Nanobody variants against the bacterial protein ApaG

The surface of ApaG that this nanobody covers is made of beta strands and neighboring loops, with nonpolar side chains set among polar and charged ones. All structures and rankings here are computed predictions, and none has been confirmed by experiment.

Target sequence: MSAENKILIEVFPRYIADQSMPSAHKYAFAYTIKITNAGATAAKLISRHWLITDANGKVEDVRGEGVIGKTPYLKPGEEFTYTSGALIETAVGVMQGEYTMLSDSGENFDVPIPRFTLSIPRTLH

Starting nanobody: QLQLVESGGGLVQAGGSMRLSCAASRNIFNYGMGWHRQAPGKQRELVAKIMLGETDYADSVKGRFTISRDNTKNTVYLQMNSLKVEDTAVYYCAAIDYNTYKKYWGQGTQVTVSS

Modelled complex:
Amino acid sequence: MSAENKILIEVFPRYIADQSMPSAHKYAFAYTIKITNAGATAAKLISRHWLITDANGKVEDVRGEGVIGKTPYLKPGEEFTYTSGALIETAVGVMQGEYTMLSDSGENFDVPIPRFTLSIPRTLH
Amino acid sequence: QLQLVESGGGLVQAGGSMRLSCAASRNIFNYGMGWHRQAPGKQRELVAKIMLGETDYADSVKGRFTISRDNTKNTVYLQMNSLKVEDTAVYYCAAIDYNTYKKYWGQGTQVTVSS
């Protein structure tokens, strides 16, 4: 990613106990993503690609336009934060992917989303 | 394709209570759920949503309406208390797929609040 096109991604996953049903192998998670344009050129998020892998090795491939029904446009220094969800059949899984951005220069570029774990909380005594 | 069917509407006196139900044709684990309403001559508006473990309400119904979901029955509820004439509307159940963001709507159920 060039200095003109520098996008920072932070991910904050959490388990949603009241939307999950472990007895039916349904585990719901939310993930909040903070997207920051740290580059010199404005860019628009146009599409996303997710790979979601559960503990049984089942992989779900998700592609779509924008995020949460939006195609955010970020000037240098601007941030966009959103929350979305995933359902997996195991108590632990992994998400990874990328966004495709369109710079004001007319260039498409891909932004990797750091791999992160979906996991139920550990109970502490 | 997800299908949504509302029930529980009807006539109620102001100050009364009513519970709406929305039955989904399949499991709703991958969906955010909500209720919208449309009064005569007005645009459809969000009333309540339950999404990603969080609830949110329109200001006009806060403290009076409660949304809940029962994933074992694939059903979403709207408990409406302290009803006002202004709550008269067609109420629509809605769902949004977390992955595709596709929206689904029910056919609506009429709620009429008489003074």

Residues are numbered sequentially along each chain, not by an antibody scheme. Every replacement is made in the binder, whose binding loops are CDR1, CDR2 and CDR3. The starting design, which has no reliable placement on ApaG, is the first running best.

Trial 1. What does N30Q+G53L do, lengthening an amide in CDR1 and adding a side chain in CDR2?

Result: It ranks lower than the start. Neither design is placed reliably, so contacts cannot explain the drop.

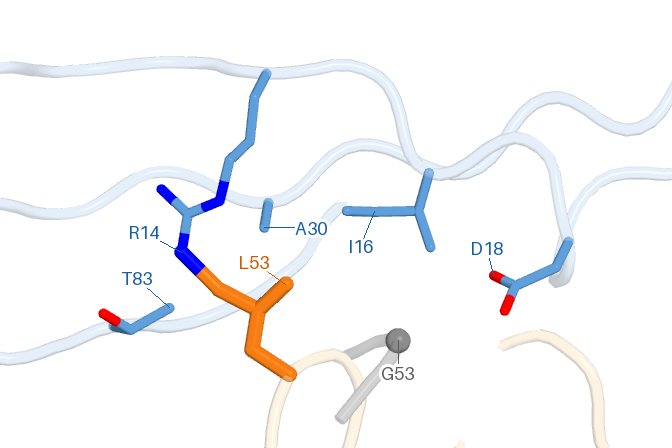
G53L with target Arg14, Ile16 and Asp18; close-ups show the old side chain in gray, the new in orange and target residues in blue. Each close-up shows one of several predicted models, with close polar atoms joined by dashes; the text counts only contacts that most of the models share.

Trial 2. How does F29Y+G53H fare, with a polar ring in each of those loops?

Result: This pair also ranks lower. The pose stays uncertain, and the added hydroxyl cannot be judged apart from the loss of a flexible glycine.

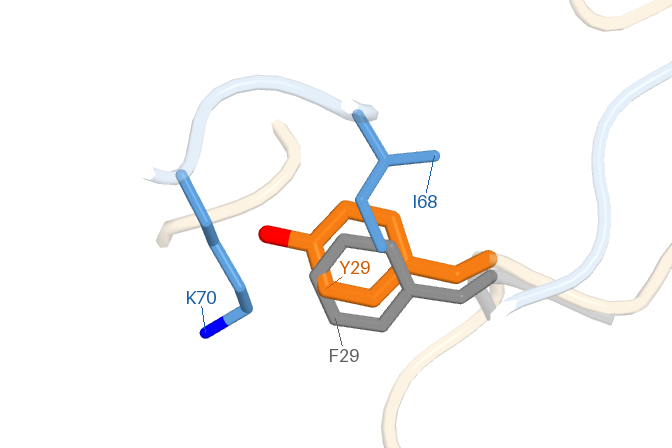
F29Y with target Ile68 and Lys70, the old binder laid onto the new pose.

Trial 3. What about L52Y in CDR2?

Result: Tyrosine ranks lower than leucine. It is larger and more polar, but the model is too unsure to show whether either property matters.

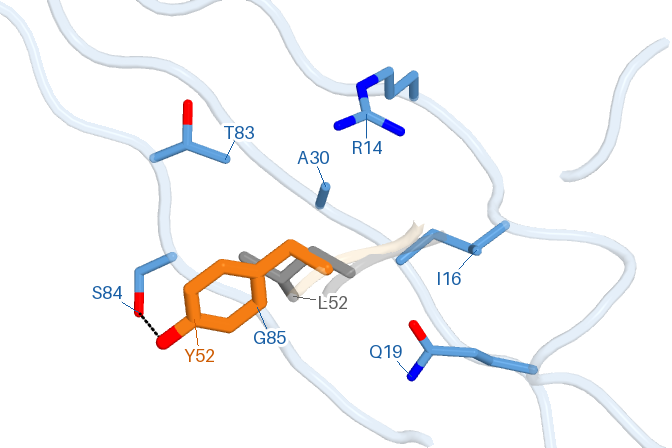
L52Y with target Arg14, Ile16, Ala30 and Thr83.

Trial 4. What follows from F29R, which puts a positive charge in CDR1?

Result: The design ranks lower, again without a dependable pose to interpret.

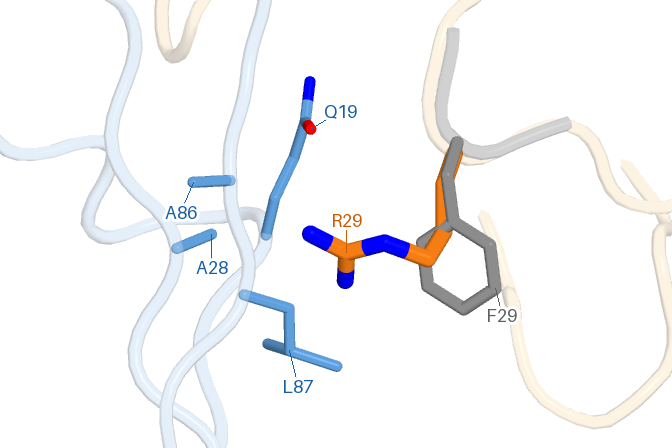
F29R with target Gln19, Ala28 and Leu87, the old binder laid onto the new pose.

Trial 5. And F29A, which trims the same side chain to a methyl group?

Result: Alanine ranks lower too, and the start remains the running best. Position 29 may favor nonpolar bulk, though no trustworthy contacts show this here.

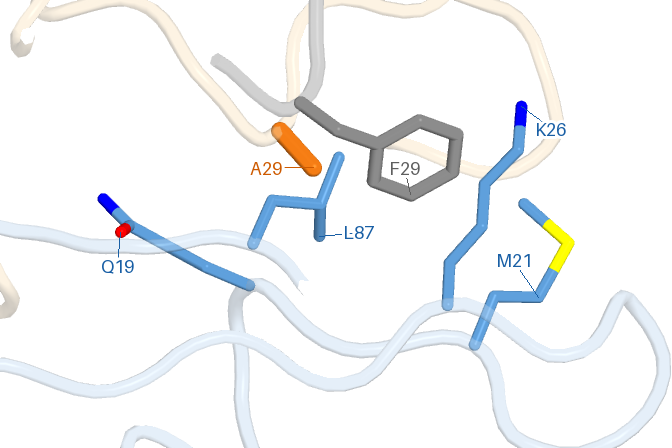
F29A with target Gln19, Met21, Lys26 and Leu87.

Trial 6. What happens when Y31F removes a hydroxyl from CDR1?

Result: It ranks higher and becomes the running best. The binder now has a credible pose, but its Phe31 only grazes target Gln19, which leaves the gain unexplained.

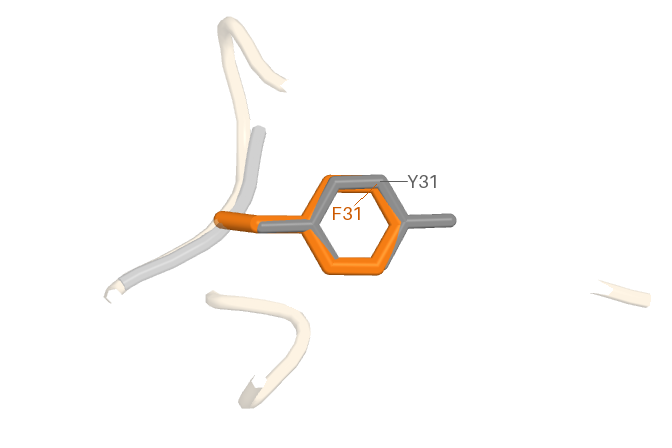
Y31F, with no target residue near enough to draw.

Trial 7. How does N99Y in CDR3 compare?

Result: It ranks higher and is carried forward. Binder Asn99 hydrogen-bonds to target Glu60. Tyr99 instead packs against target Ile52, Glu60, Val62 and Ala86 and hydrogen-bonds to the backbone of Leu87, while its own backbone keeps a bond to target Arg48. The backbone of binder Tyr98 also gains a bond to target Ser84. The ring probably helps by covering nonpolar surface beyond asparagine's reach.

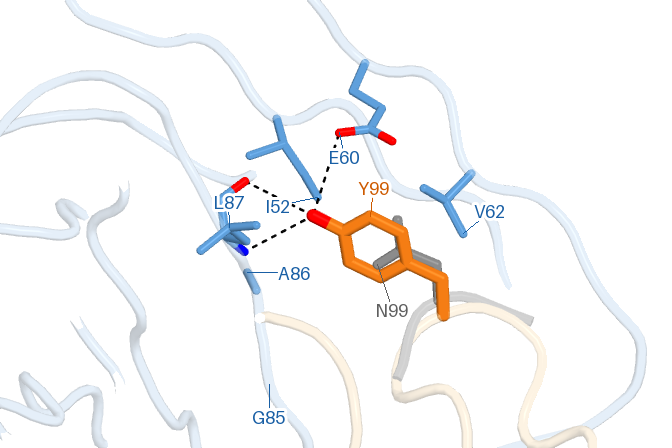
N99Y with target Ile52, Glu60, Val62, Ala86 and Leu87.

Trial 8. What comes of L52V+G53I, two adjacent beta-branched residues in CDR2?

Result: The pair ranks far lower, and the pose becomes uncertain. In the running best, binder Leu52 rests on target Ile16, Ala30, Thr83 and Ser84, its backbone bonded to Arg14, while binder Gly53 skims target Ile16, Asp18 and Gln19. Valine may be too short, or isoleucine may crowd that loop.

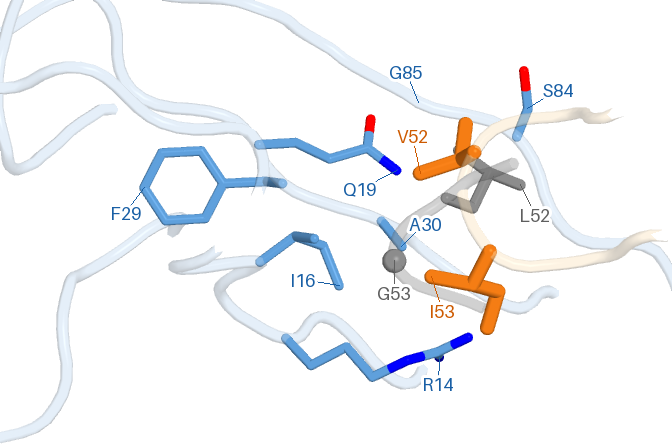
L52V+G53I with target Arg14, Ile16, Gln19 and Ala30.

Trial 9. Where does Y98S, in CDR3, land?

Result: It ranks far lower, with no reliable placement. Binder Tyr98 lies against target Gly85 and bonds through its backbone to Ser84. Glycine leaves a strand's backbone exposed, offering a flat surface that a ring probably covers much better than serine.

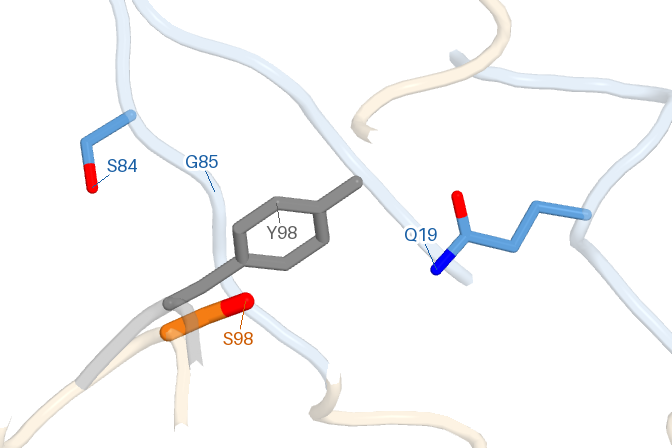
Y98S with target Gln19, Ser84 and Gly85.

Trial 10. What does F29L do in CDR1?

Result: Leucine ranks higher and is kept. Like phenylalanine, it packs against target Met21, Lys26 and Leu87, with its backbone bonded to Gln19. In the binder's framework, Asn71 gains contact with target Met21 and a hydrogen bond to the backbone of Asp18. A smaller but still substantial nonpolar side chain may let the framework settle closer.

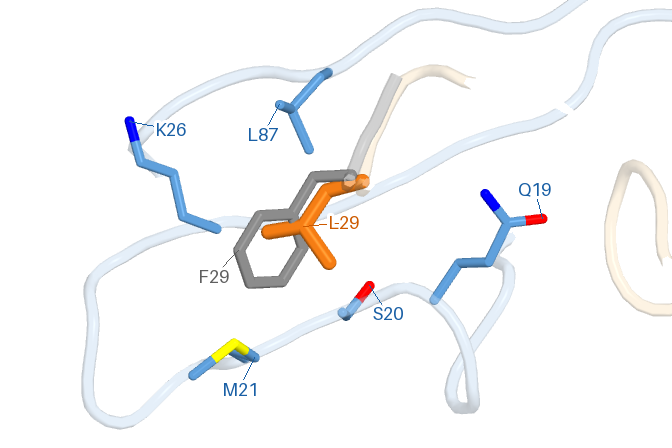
F29L with target Gln19, Met21, Lys26 and Leu87.

Trial 11. How does N30L+F31Y fare, making one CDR1 position nonpolar and returning the hydroxyl to the next?

Result: It ranks higher, and both replacements join the running best. Binder Asn30 touches target Leu87, whereas Leu30 lies against Ala86. Binder Tyr31 makes a backbone hydrogen bond to target Gln19, which Phe31 only brushes. That bond does not use the hydroxyl, and this trial cannot divide the credit.

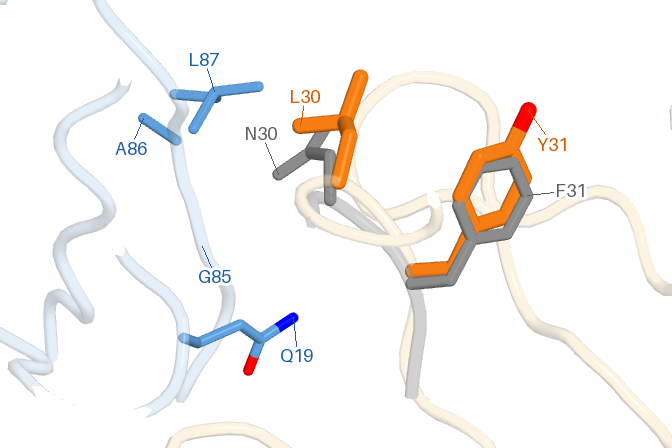
N30L+F31Y with target Gln19, Gly85, Ala86 and Leu87.

Trial 12. What about L52F+D97N, adding a ring to CDR2 and removing a charge from CDR3?

Result: The pair ranks higher and is carried forward. Binder Phe52 keeps leucine's contacts with target Arg14, Ala30, Thr83 and Ser84 and adds a backbone bond to Gln19. Neither residue at binder position 97 touches the target steadily.

Elsewhere, binder Leu30 gains contact with target Gly85. Binder Tyr99 gives up target Arg48, Ile52 and Glu60, while it and Thr100 form backbone-to-backbone hydrogen bonds with target Ile68 and Gly69, respectively. This pairing may underlie the gain, but either replacement could be responsible.

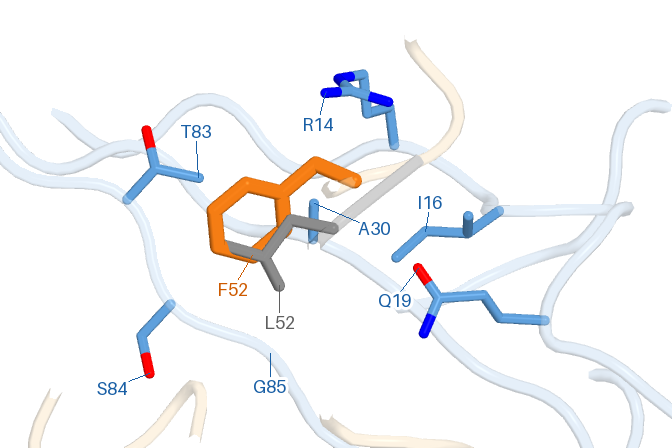
L52F with target Arg14, Gln19, Ala30, Thr83 and Ser84.

Trial 13. How does I50N+Y101H, in CDR2 and CDR3, compare?

Result: It ranks lower. Binder Asn50 hydrogen-bonds to target Asp18, which Ile50 hardly reaches. Binder His101 keeps tyrosine's packing against target Ile68 and its bond to the Thr83 backbone. The contacts do not explain the drop, and an extra hydrogen bond evidently guarantees no gain.

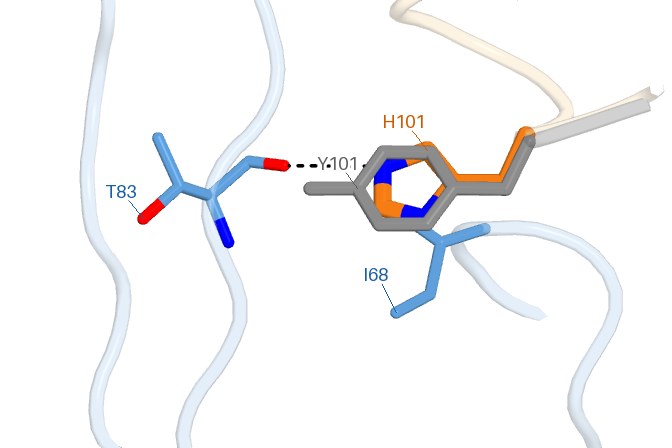
Y101H with target Ile68 and Thr83.

Trial 14. What happens when L30N alone returns asparagine to CDR1?

Result: The design ranks far lower. Binder Leu30 spans target Gly85, Ala86 and Leu87, while Asn30 reaches only Leu87. CDR3 loses its backbone pairing with target Ile68 and Gly69, and binder Thr72 leaves target Met21. Binder Tyr99 regains target Arg48 and Ile52, and binder Phe52 picks up target Ile16, but these do not compensate. This isolates the value of Leu30, which probably suits the nonpolar strand and helps position the other loops.

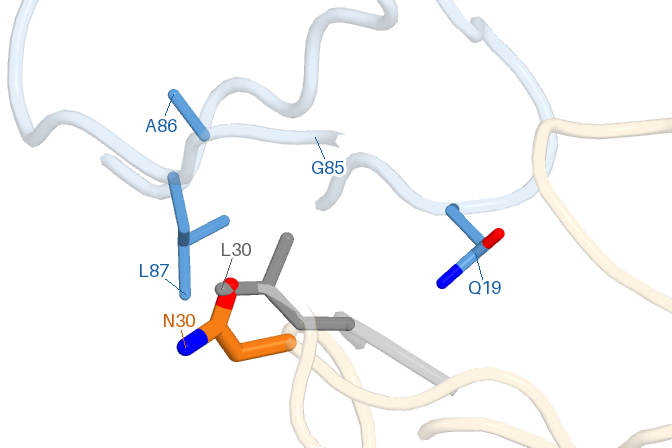
L30N with target Gln19, Gly85, Ala86 and Leu87.

Trial 15. What do the small polar side chains of M51T+F52S do in CDR2?

Result: They rank far lower, and the model no longer places the binder reliably. Binder Met51 only grazes target Gln19, whereas Phe52 covers Ala30, Thr83 and Ser84. Losing the ring is a plausible cause, though Met51 may also support the loop's shape.

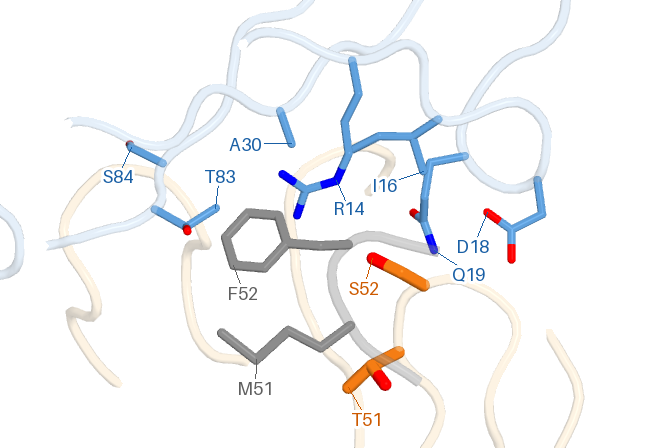
M51T+F52S with target Arg14, Gln19, Ala30 and Thr83.

Trial 16. Where does L29F+Y101L, in CDR1 and CDR3, land?

Result: It ranks far lower than the running best. Binder position 29 keeps its contacts. Binder Leu101 still meets target Ile68 but cannot make tyrosine's hydrogen bond to the Thr83 backbone. Binder Asn71 shifts from target Met21 to Gln19, binder Tyr98 leaves target Gly85, and binder Thr100 loses its bond with target Gly69. Both replacements may contribute, since Phe29 also ranks below Leu29 in trial 10.

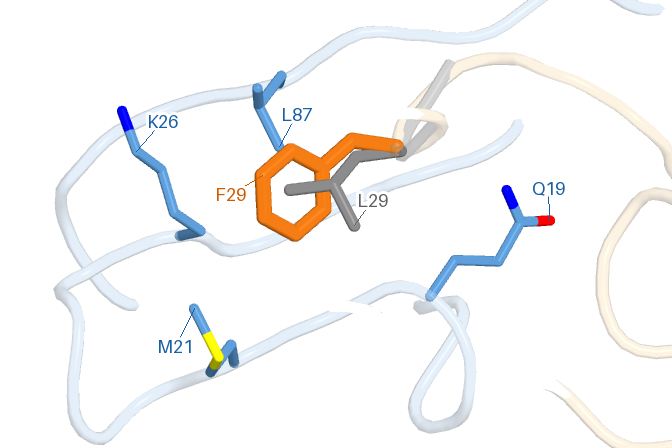
L29F with target Gln19, Met21, Lys26 and Leu87.

The overall best is the design from trial 12. It ranks far higher than the start, has a confidently predicted interface and carries F29L+N30L+L52F+D97N+N99Y.

Its sequence: QLQLVESGGGLVQAGGSMRLSCAASRNILLYGMGWHRQAPGKQRELVAKIMFGETDYADSVKGRFTISRDNTKNTVYLQMNSLKVEDTAVYYCAAINYYTYKKYWGQGTQVTVSS

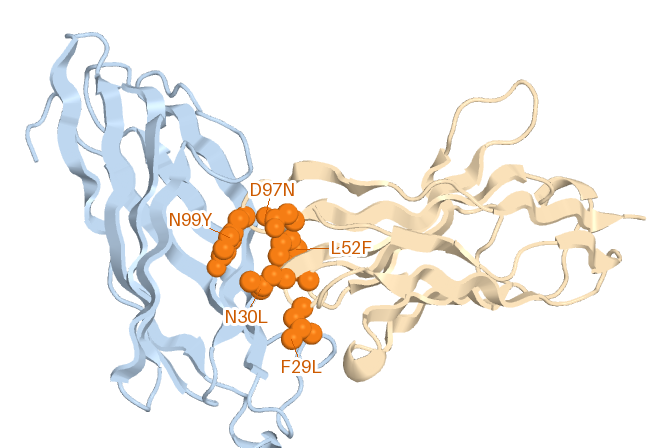
The whole final complex, with the target pale blue, the binder pale orange and side chains that differ from the start as orange spheres.

What does ApaG want from a binder? In CDR1, the predictions favor leucine at 29, against target Met21, Lys26 and Leu87, and at 30, along target Gly85 to Leu87. In CDR2, they favor a large nonpolar residue at 52, over target Ala30, Thr83 and Ser84. In CDR3, they favor tyrosine at 98, over target Gly85, and at 99, where the loop's backbone pairs with target Ile68 and Gly69. Tyrosine at 101 offers both packing and a hydrogen bond, though it is never varied alone.

Polar contacts complete the modelled interface. Target Gln19 bonds to binder Tyr98 and to the binder backbone at 29, 31 and 52, and binder Glu54 forms a salt bridge with target Arg14. Framework residues Arg69, Asn71 and Thr72 rest on the target loop from Asp18 to Met21.

The predictions disfavor arginine or alanine at binder position 29, asparagine at 30, serine at 98 and, in the starting design, tyrosine at 52. Shrinking 52, enlarging Gly53 and replacing Tyr101 also look unfavorable, but that evidence comes only from paired replacements.